The target was the mannitol-specific phosphotransferase enzyme IIA component.

Target sequence: MAVLEQSQIRLSGTARTKEEAIAEAADILVAAGAVLPSYLDYMRLREEAVSTYMGNFLAIPHGTNEGKDTILDSALSFVRYDEPLDWGGEEVRFVVGIAGKEGGHMEILTKIAIVFSDEDEVARLLDADSPEAVLDILGDINE

Starting binder sequence: SRLKKLIREIRKLLKFQERFNNLAREAFGQEPQTEESERRLNKYLALIKAHVQKKIMKKIKKFLQ

Predicted starting complex, target first:
Amino acid sequence: MAVLEQSQIRLSGTARTKEEAIAEAADILVAAGAVLPSYLDYMRLREEAVSTYMGNFLAIPHGTNEGKDTILDSALSFVRYDEPLDWGGEEVRFVVGIAGKEGGHMEILTKIAIVFSDEDEVARLLDADSPEAVLDILGDINE
Amino acid sequence: SRLKKLIREIRKLLKFQERFNNLAREAFGQEPQTEESERRLNKYLALIKAHVQKKIMKKIKKFLQ
């Protein structure tokens, strides 16, 4: 099953703060049937401990290990913001929420990191005009 | 300033790799600790390292042209 479908991609997110963006990511994962609503609590706890900012406009909020039983299936949310969010003093334009069931986190994280380590690919993601374009740029994220 | 820009770009890539490594090791700690899961972690750490090294070499090549 695909970890990221078009319905899980928002090109113009509505959150205006880090805390709202984590909730927006969680809402997408809940709507996808990937997590229970309480996963958000664990995502907030995880971000409070150590920021999930990766660099190059990217944050990857995800839950603590204690929240693993709230994960029903592996999935991503992908939200781009028209204006940068303040993420602990860093600028974020992409919030990618992650739910990894039974070790799914590392493969997903690696694929995202490869794309976002490339400034040219980040620029392409900033310019993407459809969920299909985002999926094309991310490559084999669902394989 | 040209050399300083190159150094800044390389530092940015190395910092990205450091952040990836930290998050990957944390995700590994959330899995059952098996030889297979350890092999997967080491595989993904190596993939990112190789990818970052490739991009650094490309930037150095451009600088030397």

All structures and effects on binding described here were predicted by computer, not measured.

## Mutant 1: K55Y

K55Y, in the binder's second helix, had a neutral predicted effect. The lysine had formed a salt bridge with target D118. Tyrosine lay against target S117 and D118 but could not pair charges, and binder H51 lost its hydrogen bonds to the target. The added packing may have offset those losses. The starting design remained the current lead.

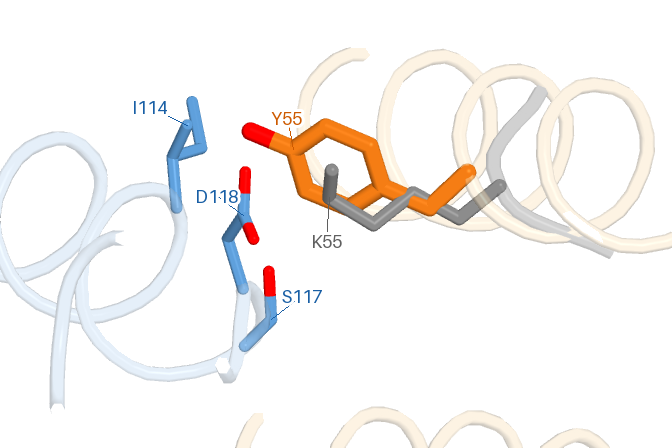
K55Y is shown with the old side chain in gray, the new one in orange, and target I114, S117 and D118 in blue. Each close-up shows one of several predicted models, with close polar atoms joined by dashes; the text counts only contacts that most of the models share.

## Mutant 2: A24K

The predicted effect of A24K, in the first helix, was negative. Alanine had only grazed target M106 and L109, and lysine found no lasting partner. A long, charged side chain was probably a poor match for this hydrophobic neighbourhood.

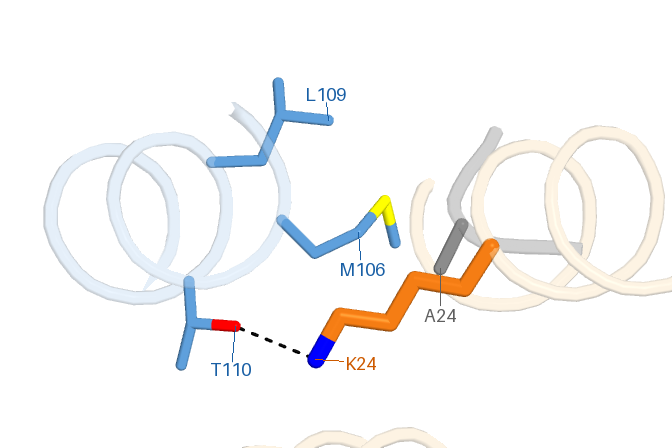
A24K is shown near target M106, L109 and T110.

## Mutant 3: R19M

R19M, also in the first helix, had a negative predicted effect. Methionine rested on target Y53 and M54, just as arginine had, so the contacts alone did not explain the result. Arginine's charged, hydrogen-bonding tip may have supplied something that a nonpolar chain could not.

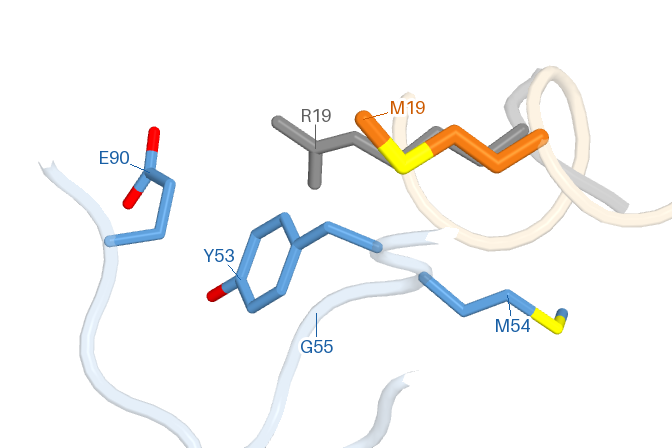
R19M appears beside target Y53, M54, G55 and E90.

## Mutant 4: F28P

For F28P, the predicted effect was neutral, and the mutation was not kept. Phenylalanine had made only glancing contact with target M106, while proline settled against target H105. Proline usually disturbs a helix, but this position lay near the end of the first helix, where distortion may have cost little.

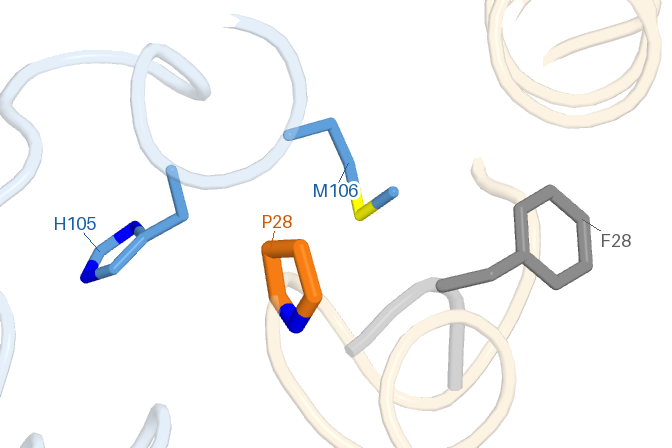
F28P is shown near target H105 and M106, with the old binder overlaid on the new pose.

## Mutant 5: R19P

R19P had a strongly negative predicted effect. Proline still touched target M54 but no longer reached Y53. The neighbouring binder F20 lost target L109 and T110 and met I112 instead, and new contacts from binder F16 and E26 did not compensate. Lacking a backbone amide hydrogen, proline probably distorted the first helix in the middle of its binding face.

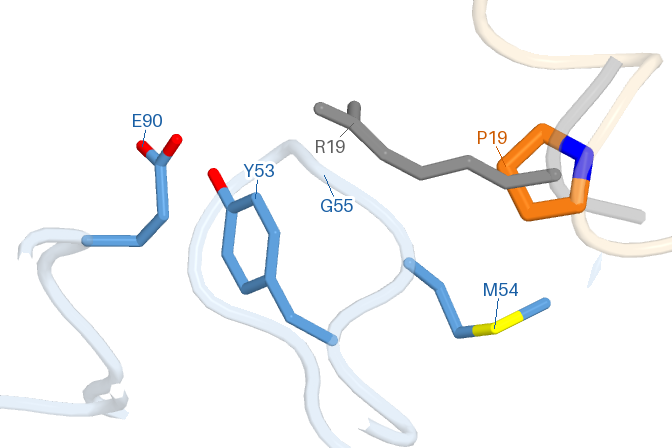
R19P is drawn with target Y53, M54, G55 and E90.

## Mutant 6: Y44N

The predicted effect of Y44N, in the second helix, was strongly positive. Tyrosine had lain across target M106, E107 and T110. Asparagine stayed against M106 and T110 while hydrogen-bonding to E107 and T110, suggesting that a short polar group suited this part of the target helix better than a bulky ring.

Elsewhere, binder R40 gained a salt bridge to target E107 and binder E26 a hydrogen bond to target H62, although binder K12 lost its bridge to target E119. This mutant became the current lead, and Y44N was carried forward.

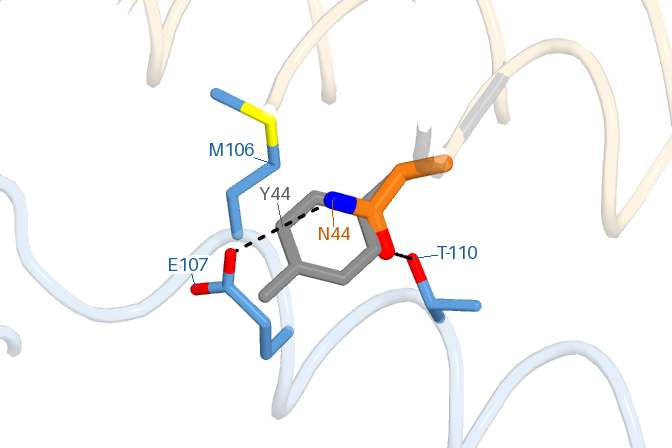
Y44N is shown against target M106, E107 and T110.

## Mutant 7: E26W

Added to the current lead, E26W had a negative predicted effect. From the first helix, glutamate had made a salt bridge with target R46 and a hydrogen bond with target H62. Tryptophan exchanged these for packing against target H62 and G63. The larger surface apparently could not replace well-matched polar interactions.

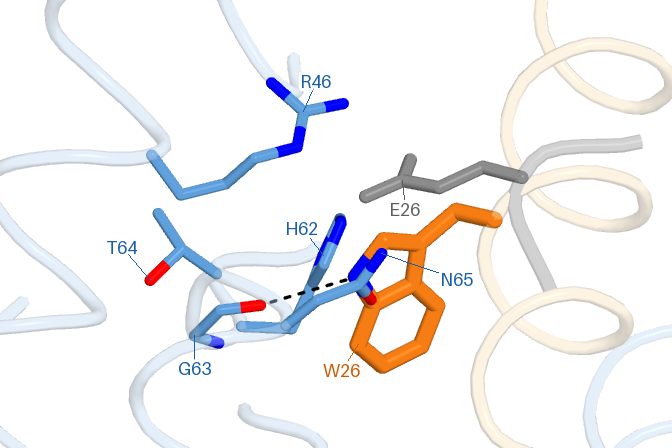
E26W appears among target R46, H62, G63, T64 and N65.

## Mutant 8: E26K

Reversing the charge with E26K also gave a negative predicted effect. Lysine remained against target R46, but the salt bridge and the hydrogen bond to target H62 disappeared, leaving like charges side by side. Together with the tryptophan mutant, this pointed to a preference for an acidic residue here.

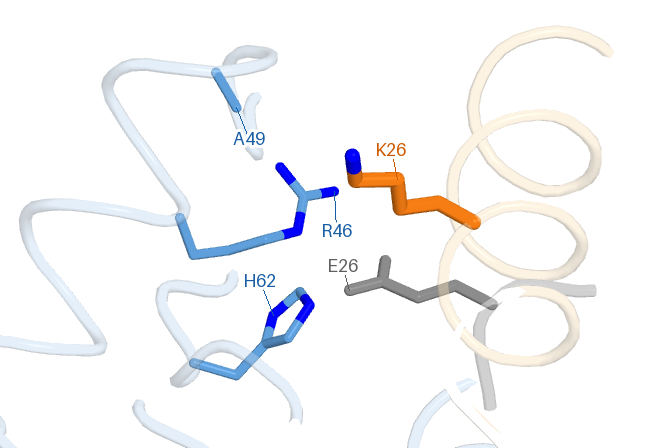
E26K is shown with target R46, A49 and H62.

## Mutant 9: A27F

A27F, in the first helix, was neutral in its predicted effect and was not retained. Alanine had touched target H105, and phenylalanine extended that contact to target H62 and L109. There seemed to be room for a ring, but covering more of the target brought no clear advantage.

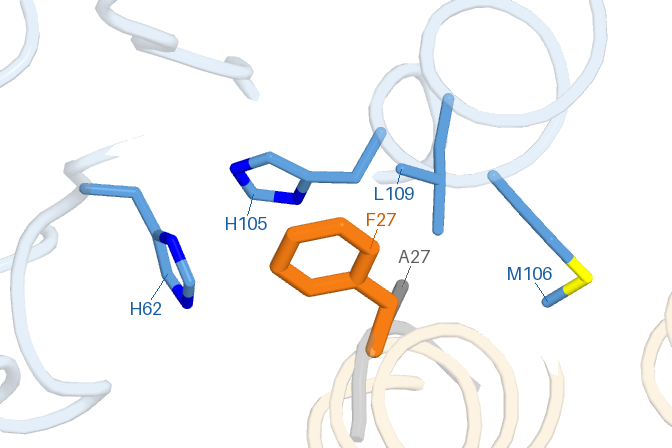
A27F is drawn beside target H62, H105, M106 and L109.

## Mutant 10: N44R

With N44R, the predicted effect was negative. Arginine formed a salt bridge to target E107 and still touched T110, but gave up asparagine's hydrogen bonds and its contact with target M106. Binder R40 meanwhile lost its own bridge to target E107, and binder L47 lost target T110. The new charge pair thus seemed merely to replace an existing one, at the expense of the shorter residue's fit.

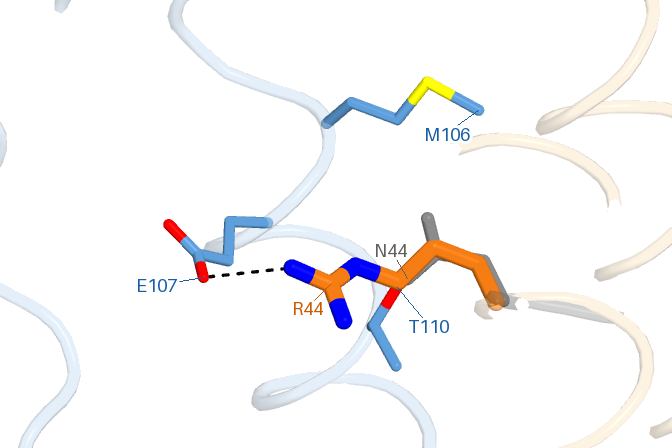
N44R appears with target M106, E107 and T110.

## Mutant 11: L41I

L41I, in the second helix, had a negative predicted effect. Leucine had rested on target M106, whereas isoleucine held no consistent contact, and the bridge from binder R40 to target E107 was among the other losses. Isoleucine has the same atoms as leucine but branches closer to the backbone, which may have left it poorly shaped to reach the methionine.

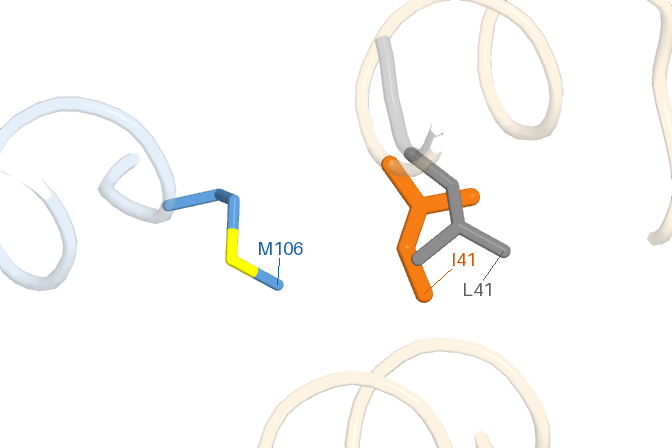
L41I is shown next to target M106.

## Mutant 12: F16W

Enlarging a first-helix ring with F16W produced a negative predicted effect. Phenylalanine had nestled among target M54, G55, A113, F116 and S117, and tryptophan lost G55 and F116 from that set. Binder I48, H51 and K55 also lost contacts, so the larger ring may have changed how the second helix sat on the target.

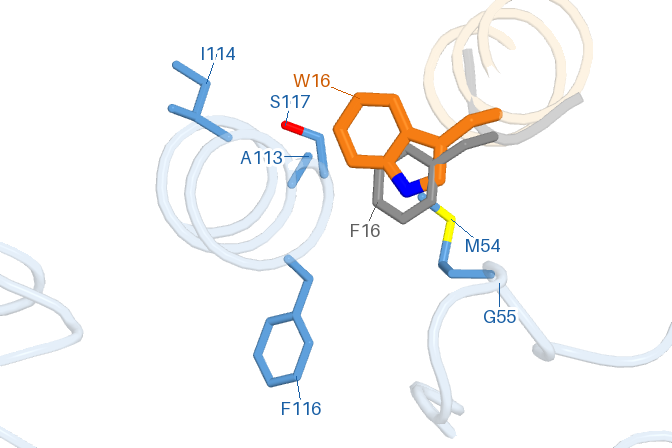
F16W is drawn among target M54, G55, A113, I114, F116 and S117.

## Mutant 13: R19D

The predicted effect of R19D was strongly negative. In the current lead, arginine lay against target Y53 and M54 and hydrogen-bonded to the M54 backbone. Aspartate kept only the packing with M54, and binder F16 lost target G55. Short and acidic, aspartate offered neither arginine's reach nor its hydrogen-bond donors, a combination that the methionine and proline mutants had also lacked and that probably mattered here.

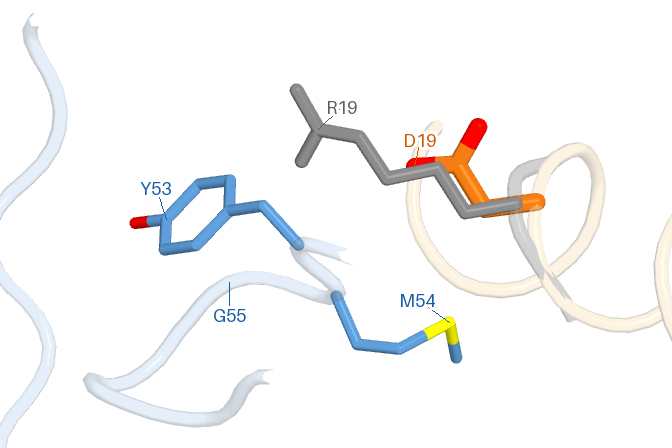
R19D is shown beside target Y53, M54 and G55.

## Mutant 14: F28W

F28W gave a neutral predicted effect, leaving the current lead unchanged. Tryptophan made firmer contact with target M106 than phenylalanine had. Binder R40 also gained contact with that methionine, while binder N44 lost it. Since proline and tryptophan were both tolerated, position 28 appeared to contribute little.

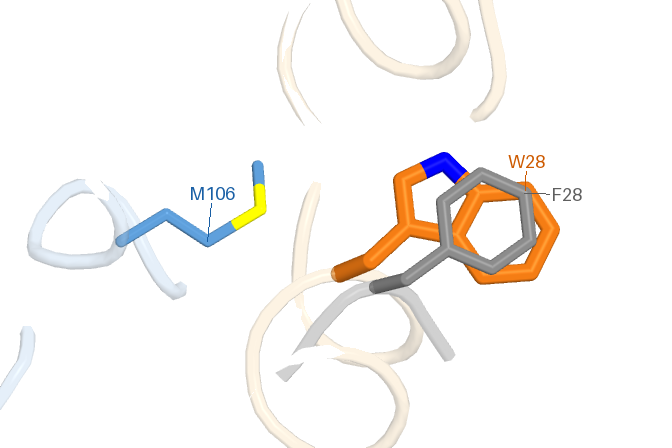
F28W appears alongside target M106.

## Mutant 15: L45K

For L45K, in the second helix, the predicted effect was negative. Neither side chain held a contact with the target, and the only loss was a distant salt bridge between binder K59 and target E119. The contacts offered little explanation, although leucine may have helped to stabilize the binder's own fold.

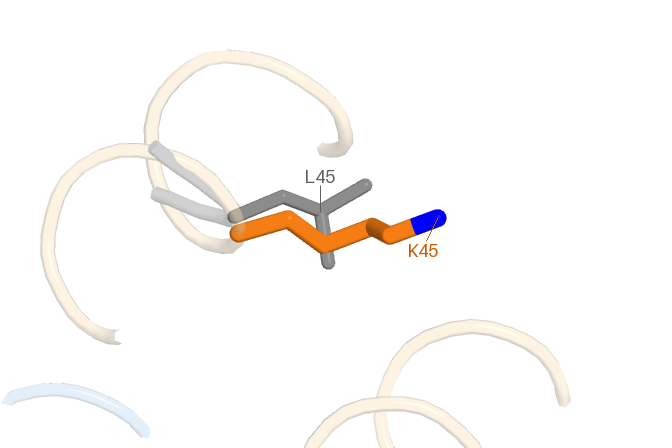
L45K is shown with no target residue close enough to draw.

## Mutant 16: Q30E

Q30E, at the end of the first helix, had a negative predicted effect. Glutamine had simply leaned on target N65. Glutamate added hydrogen bonds there, contact with target T64 and a salt bridge to target R46, but came close to the negatively charged target E66. Binder E26 also lost its hydrogen bond to target H62, and binder I48 lost target A113. Repulsion and these disturbances may have outweighed the gains.

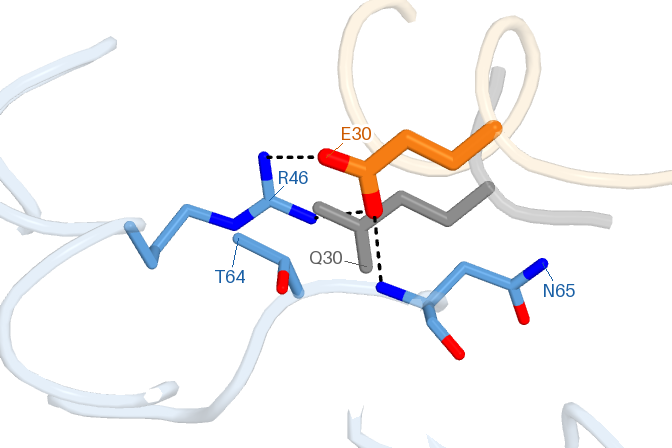
Q30E is shown near target R46, T64 and N65, with the old binder overlaid on the new pose.

## Mutant 17: H51A

H51A, in the second helix, had a positive predicted effect. Histidine had rested on target I114 and hydrogen-bonded to its backbone and to target S117. Alanine kept only the packing with I114, so the contacts did not account for the gain. Alanine favors helices and may have fitted more easily, without the cost of stripping water from a polar ring. H51A joined Y44N in the current lead.

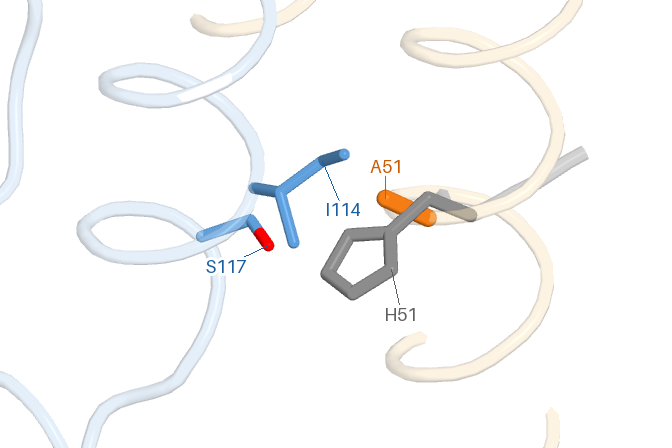
H51A is drawn with target I114 and S117.

## Mutant 18: L47P

L47P produced a strongly negative predicted effect and was not kept. Proline touched target T110, as leucine had. However, binder R40 lost its bridge to target E107, binder L41 lost target M106 and binder E31 lost target G103, despite new bonds from binder K12 and N44. Proline probably bent or loosened the second helix, displacing residues well beyond the mutation.

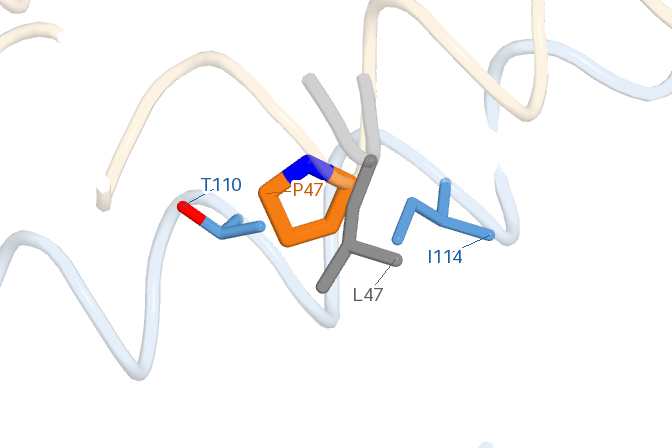
L47P appears beside target T110 and I114.

## The resulting design

The best design of the series carried Y44N+H51A. Relative to the starting binder, the combined predicted effect was strongly positive, and the interface was modelled with confidence.

Final binder sequence: SRLKKLIREIRKLLKFQERFNNLAREAFGQEPQTEESERRLNKNLALIKAAVQKKIMKKIKKFLQ

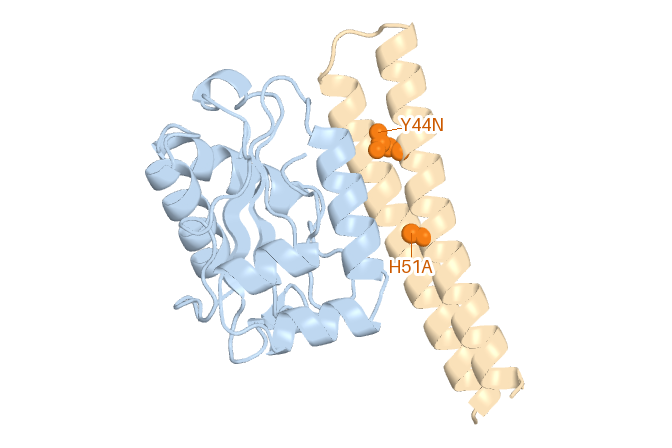
The whole final complex is shown with the target in pale blue, the binder in pale orange and the Y44N+H51A side chains as orange spheres.

## What the predictions favored

The predictions favored a hydrophobic core supplied by the binder's first helix. Binder F16 fitted against target G55, A113, F116 and S117, where phenylalanine did better than tryptophan. Binder F20 and L23 covered the patch around target M54, I60 and L109, although neither was mutated. On the second helix, the models preferred leucine at 41 against target M106, a short hydrogen-bonding asparagine at 44 against target E107 and T110, and a small alanine at 51 against target I114.

Around that core, they favored arginine at binder position 19, reaching target Y53 and M54, and glutamate at 26, pairing with target R46 and H62. Binder R40, K55, K58 and K59 formed salt bridges with target E107, D118, D120 and E119, respectively, though the neutral K55Y result suggested that not every bridge was essential.

The changes to avoid were proline within the binding stretch of either helix, lysine in place of the binder's nonpolar A24 or L45, and an acidic residue at binder position 30, near target E66. Extra bulk at binder positions 27 and 28 was tolerated but brought no benefit. Both gains in predicted binding came from smaller side chains facing the target helix that runs from M106 through I114.